A site made of small residues, exposed backbone and scattered nonpolar side chains poses a problem of fit: a binder must cover the nonpolar surface without leaving nearby polar groups buried and unpaired. Here such a site lay on a SAM domain-containing protein from an unclassified Pseudogymnoascus, and the binder was a helical miniprotein of 94 residues. All structures and rankings below were computed, and none reflects a measured affinity.

Target sequence: MSTMETLADILHSLGISEYLGSFIAAGFLTWTDLLDITEAELESLDVKRGHRRKLQRRIATERGLPKGTPLVPSPPVADV

Starting binder: SKRKIRKMRNFLKAIEKEFKETLDANAKGMMGSNEKYIASLTYFLDVVNPLIVHLKKMIAKANPEDAKVIKKILKKAKKARKKIKKAKKKAENQ

Here is the predicted structure of the unmutated complex.
Amino acid sequence: MSTMETLADILHSLGISEYLGSFIAAGFLTWTDLLDITEAELESLDVKRGHRRKLQRRIATERGLPKGTPLVPSPPVADV
Amino acid sequence: SKRKIRKMRNFLKAIEKEFKETLDANAKGMMGSNEKYIASLTYFLDVVNPLIVHLKKMIAKANPEDAKVIKKILKKAKKARKKIKKAKKKAENQ
């Protein structure tokens, strides 16, 4: 059988399976599709803040980023 | 975009393939239980229903040429949903 984890399997492991339908309905079909999801897109899908951090942490792990890496974009450096 | 249309087509094809494999496995007595078979069919509906929602959204925003192609994918997705629902209802009546 397939050895690749499906989007559904990954969301289940995170305890956030409730968002599977919302992600698919918005066009995020696979785990690969979610790897580039933005904070704004997650907010637009009504993903709760704690669940957004859970998902973003898992994405960071997939990319090999150190634990504790900031996940929310920082404001631009203030030289406006 | 053409890439998004291709992704939808490929995703639907993958669902159809897995559904066919599930039907074949059940027919061969390889699902382990009727309850596991019903759970698999339920999963396919949980994926196909929101896919249909997204395809409808894509049609509403697409130019007429792309909308025509997306409508063909939507028609196939609705047919797949109908077949999955029929299989699930049959399994539940056993």

In the starting model, the binder's first helix placed M8 and F11 against target L29, while its K7 formed a salt bridge with target D33. Its second helix set Y43 against target A8 and laid V47, P50, V53 and H54 along the target's surface from G21 to G27. Each variant was made from the running best, initially this design, and compared with it.

## Variant 1: K57Y

K57Y, in the binder's second helix, left the ranking about the same. The lysine had only grazed target A25, and the tyrosine found no lasting contact. At this edge of the interface, neither a charge nor a ring seemed to offer an advantage, and K57 was retained.

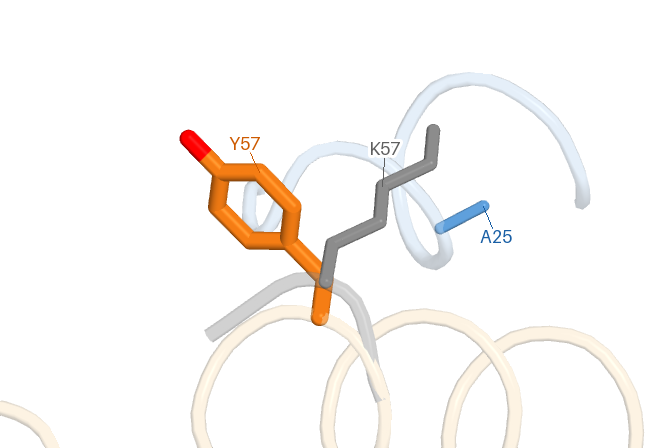
K57Y near target A25, with the old side chain in gray, the new one in orange and the target in blue. Only one of the repeated predictions is pictured each time, with dashes for its possible hydrogen bonds; a bond that most other predictions lack is treated as absent in the text.

## Variant 2: K7I

With K7I in the first helix, the design ranked far worse. Lysine had paired its positive charge with target D33, which a short, uncharged isoleucine could not do. The variant had no reliable predicted placement on the target, suggesting that the salt bridge helped to anchor the binder.

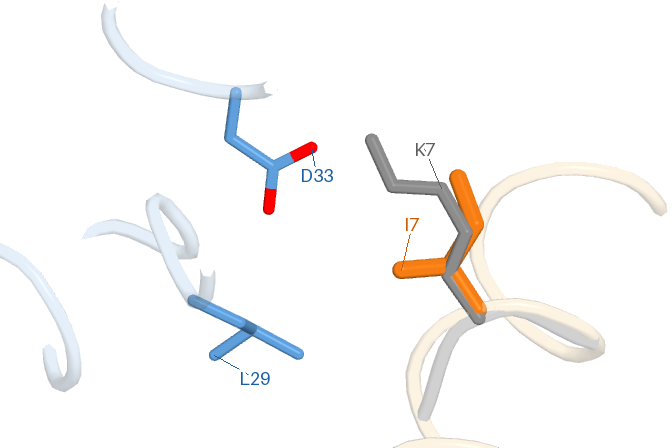
K7I laid onto the earlier design's pose, beside target L29 and D33.

## Variant 3: F11W

The mutation F11W ranked far worse than the running best. Phenylalanine had rested against target L29 from the first helix, whereas the tryptophan variant could not be positioned with confidence. Both residues are aromatic, so the size or shape of the indole was a likely cause.

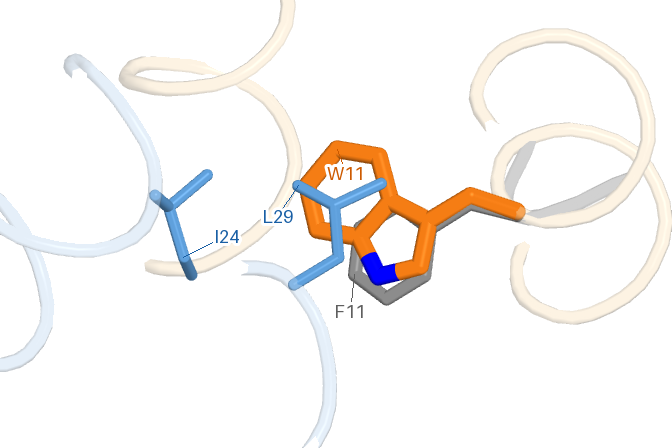
F11W superimposed on the earlier pose, with target I24 and L29.

## Variant 4: L51H

L51H, in the second helix, ranked worse. Although leucine had made only glancing contact with target I24 and L29, the modelled complex became uncertain with histidine. A polar ring may have been poorly accommodated beside these nonpolar residues, or may have disturbed the binder's own packing.

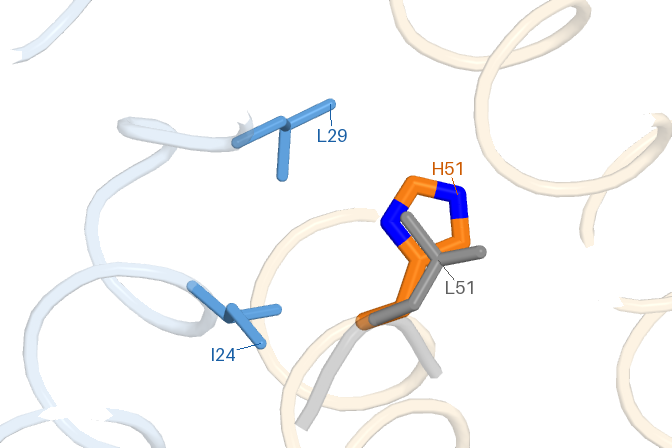
L51H beside target I24 and L29.

## Variant 5: V53I

The ranking was essentially unchanged by V53I. Valine and isoleucine, both branched and nonpolar, lay against target A25 from the second helix. The extra carbon reached no new partner, and the starting design remained the running best.

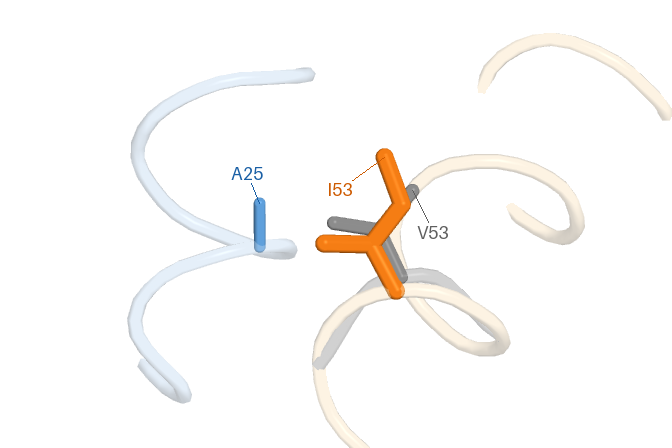
V53I next to target A25.

## Variant 6: Y43F

Y43F ranked better and became the running best. Tyrosine had packed against target A8 from the second helix; phenylalanine kept that contact and also met target M4. In the first helix, binder F11 and E18 now reached M4 too, although E18 also came near the like charge of target E5. Removing the hydroxyl probably let the ring settle against nonpolar surface without the cost of stripping water from a polar group.

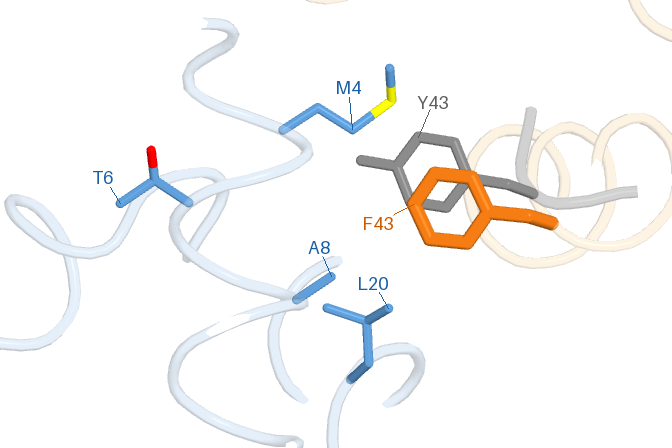
Y43F among target M4, T6, A8 and L20.

## Variant 7: F11V

On the new background, F11V ranked far worse. The phenyl ring had spanned target M4 and L29, and with valine no dependable binding arrangement emerged. Valine was probably too short to bridge them. Taken with the tryptophan result, this pointed to a space suited to phenylalanine, with penalties for both larger and smaller residues.

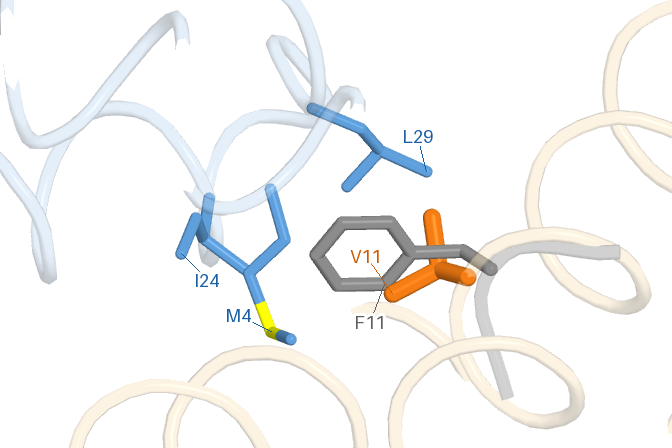
F11V laid onto the earlier pose, with target M4, I24 and L29.

## Variant 8: P50M

The second-helix mutation P50M also ranked far worse. Proline had fitted against target G21, I24 and A25, but the methionine variant's position was unresolved. Glycine and alanine allow a neighbouring helix to approach closely, and a long side chain may have prevented that approach. Proline's influence on the shape of the binder's helix could also have mattered.

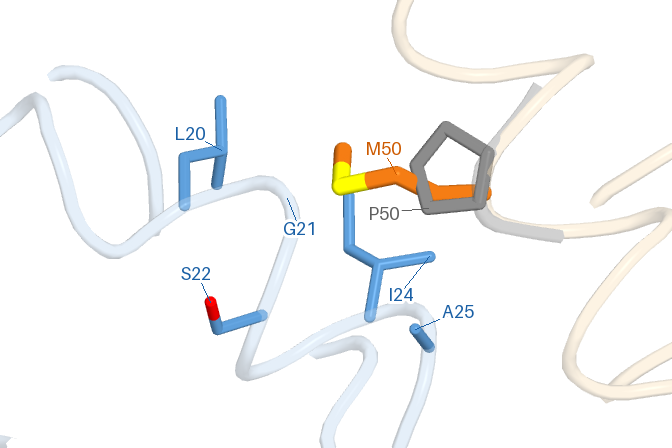
P50M overlaid on the earlier pose, facing target L20, G21, S22, I24 and A25.

## Variant 9: E18Y

E18Y, in the first helix, ranked worse. Glutamate had touched target M4 while lying near the negative charge of target E5. Tyrosine preserved the M4 contact and removed the apparent repulsion, so the contacts did not explain the decline.

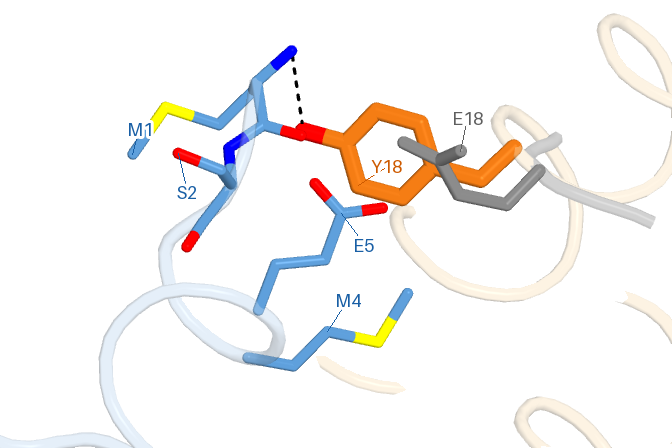
E18Y near target M1, S2, M4 and E5.

## Variant 10: L51M

A worse ranking followed L51M. Leucine had brushed target I24 and L29, while methionine brushed only I24. Since both polar histidine and nonpolar methionine fell short here, leucine's branched shape seemed to matter more than its light contacts implied.

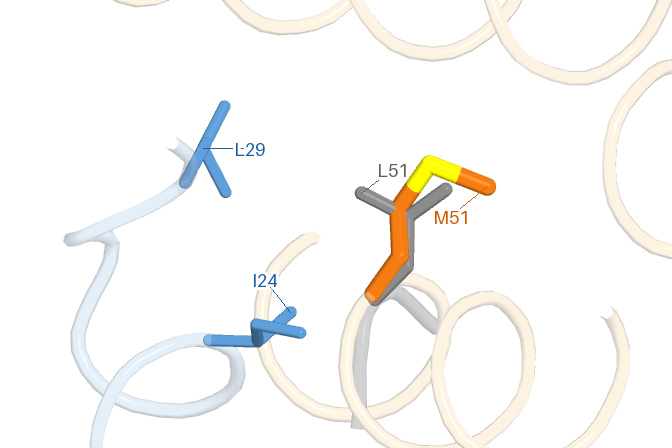
L51M alongside target I24 and L29.

## Variant 11: E18I

The E18I variant ranked far worse. In place of an interface with glutamate against target M4 and close to target E5, the prediction gave no trustworthy arrangement. Removing the like charge had again failed to help. Isoleucine's branching near the backbone may have fitted this helical position poorly, though that would not account for tyrosine's smaller loss.

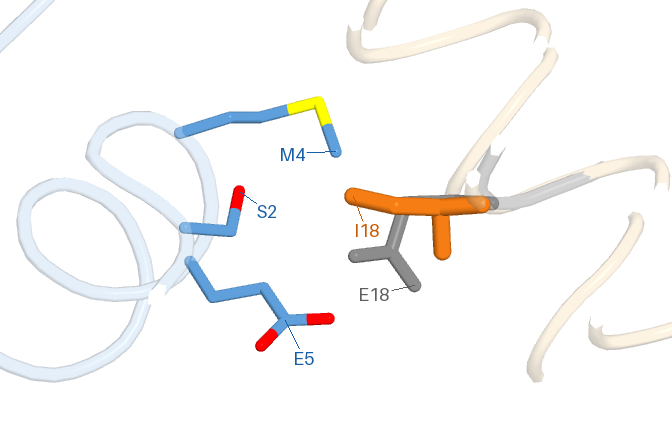
E18I with target S2, M4 and E5.

## Variant 12: V47I

V47I ranked about level with the running best and was not carried forward. In the second helix, valine by now contacted target M4 and I24, and isoleucine extended this to target L20. The position tolerated a slightly larger branched residue, but the added contact brought no evident benefit.

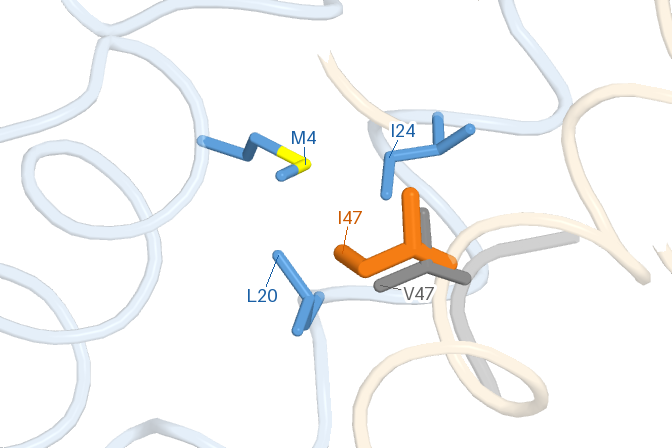
V47I among target M4, L20 and I24.

## Variant 13: A14E

A14E, in the first helix, ranked far better and joined Y43F in the running best. Alanine had made no persistent contact with the target. Glutamate lay against target S2, T3 and M4, forming hydrogen bonds to the backbone of T3 and M4 and to the T3 side chain. Elsewhere, binder F11 gained contact with target I24, binder E18 with target S2, and binder F43 with target E5.

Target T3 and M4 sat at the start of a helix, where backbone NH groups lack their usual partners and the helix dipole favors a negative charge. The carboxylate probably capped this helix end, adding directional bonds beside the nonpolar contacts around M4.

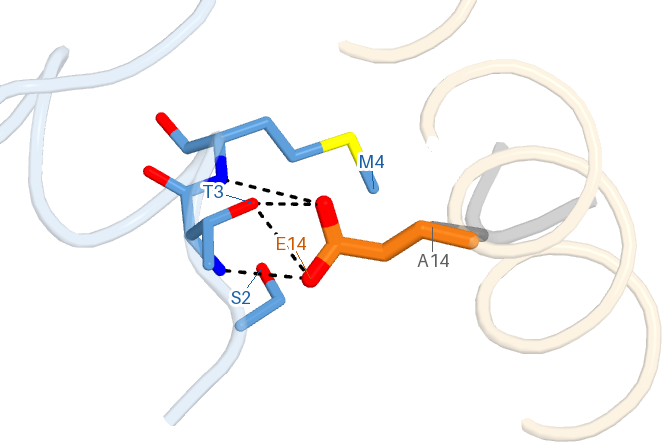
A14E beside target S2, T3 and M4.

## Variant 14: M8A

Shortening a first-helix side chain through M8A gave a design that ranked better, and the mutation was kept. Methionine had packed against target L29, which alanine scarcely reached. Binder H54 also lost its hydrogen bond to the backbone of target A25 and its contact with target A26. These losses did not explain the gain; alanine's strong helix preference or relief of crowding may have contributed.

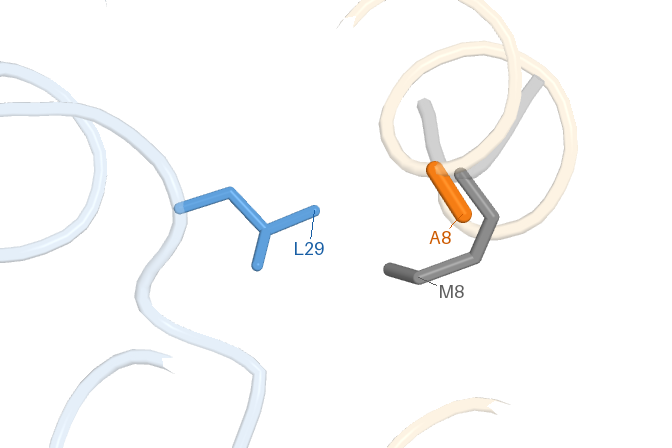
Binder mutation M8A next to target L29.

## Variant 15: H54W

H54W made no appreciable difference to the ranking. From the second helix, histidine had lain over target A25, G27 and L29, whereas tryptophan covered A25, A26 and G27. This region, where a target helix gave way to a loop, apparently accepted either ring, and histidine stayed.

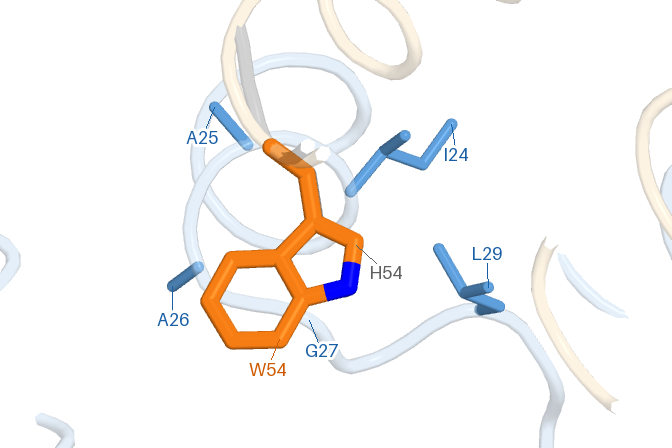
H54W with target I24, A25, A26, G27 and L29.

## Variant 16: K7Y

K7Y ranked far worse than the running best. The salt bridge to target D33 was replaced by marginal contact with target L29 and D33, and binder E14 no longer packed against target T3. An aromatic residue had now fared as poorly as an aliphatic one, strengthening the inference that this position needed its positive charge.

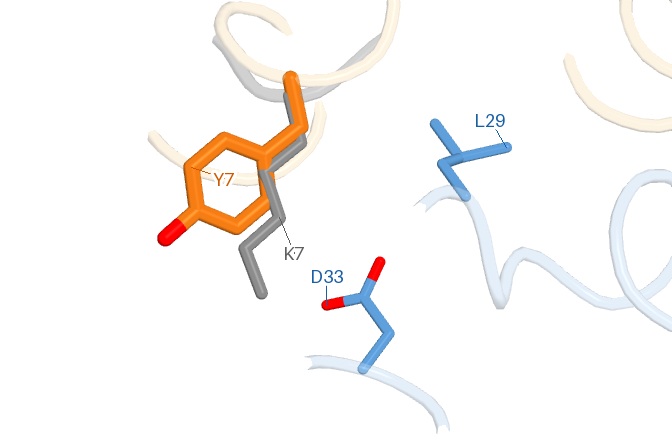
K7Y near target L29 and D33.

## Variant 17: P50L

With P50L, the design ranked far worse. Proline's seat against target G21, I24 and A25 gave way to an uncertain placement of the binder. Leucine, like methionine, was nonpolar but bulkier and lacked the ring that constrains the backbone, so hydrophobicity alone appeared insufficient here.

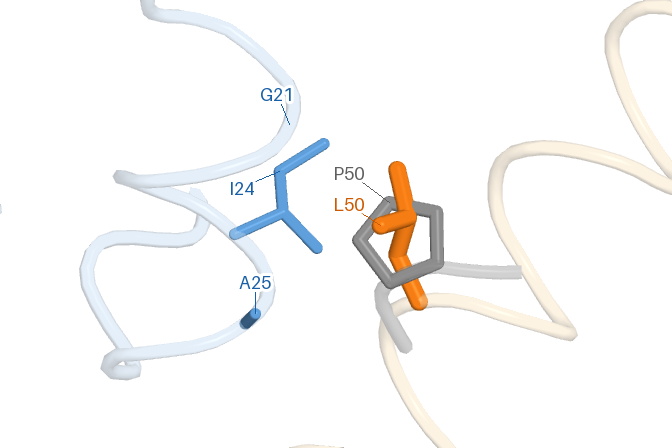
P50L superimposed on the earlier pose, with target G21, I24 and A25.

## Variant 18: E14A

The reversion E14A ranked worse. Alanine only skimmed target S2 and M4, and the hydrogen bonds to target T3 and M4 disappeared. The loss was less pronounced than the earlier gain, but it supported a contribution from the glutamate with M8A also present.

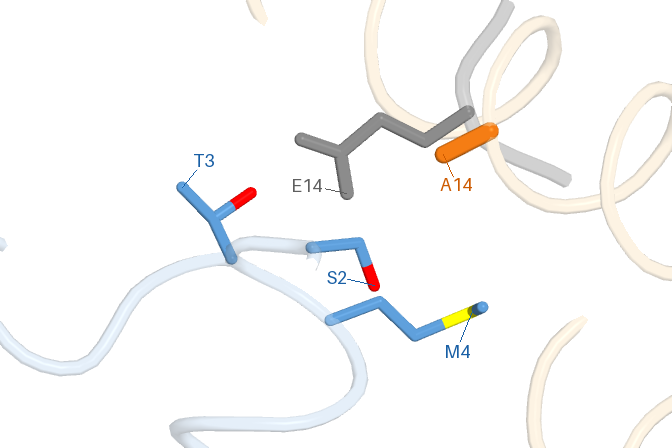
E14A beside target S2, T3 and M4.

## The resulting design and its site

The best design overall was variant 14, which carried M8A, A14E and Y43F. It ranked far better than the start, and its interface was predicted with confidence.

Final binder: SKRKIRKARNFLKEIEKEFKETLDANAKGMMGSNEKYIASLTFFLDVVNPLIVHLKKMIAKANPEDAKVIKKILKKAKKARKKIKKAKKKAENQ

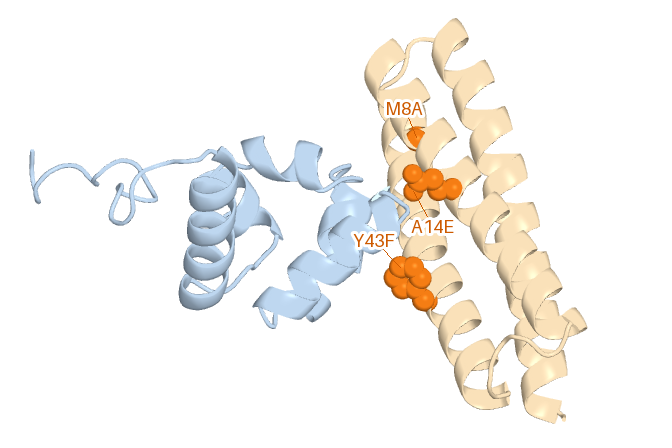
The final complex, with the target in pale blue, the binder in pale orange and the side chains that differ from the start as orange spheres.

The predictions favored a closely fitted nonpolar center between polar anchors. On one side, binder K7 paired with target D33; on the other, binder E14 met the backbone at target T3 and M4. Between them, binder F11 spanned target M4, I24 and L29, and phenylalanine was preferred to tyrosine at binder position 43, against target M4 and A8. Binder I15 and F44 also contacted M4, although neither was varied. The target's G21, I24 and A25 were best matched by a compact proline at binder position 50.

Around this center, the models preferred alanine at binder position 8, glutamate at 18 and leucine at 51, for reasons that the contacts left unclear. Larger residues at binder positions 47, 53, 54 and 57 were tolerated without gain. The changes to avoid, by these predictions, were removing the charge at 7, 14 or 18, enlarging or shrinking the phenylalanine at 11, and exchanging the proline at 50 for a longer nonpolar side chain.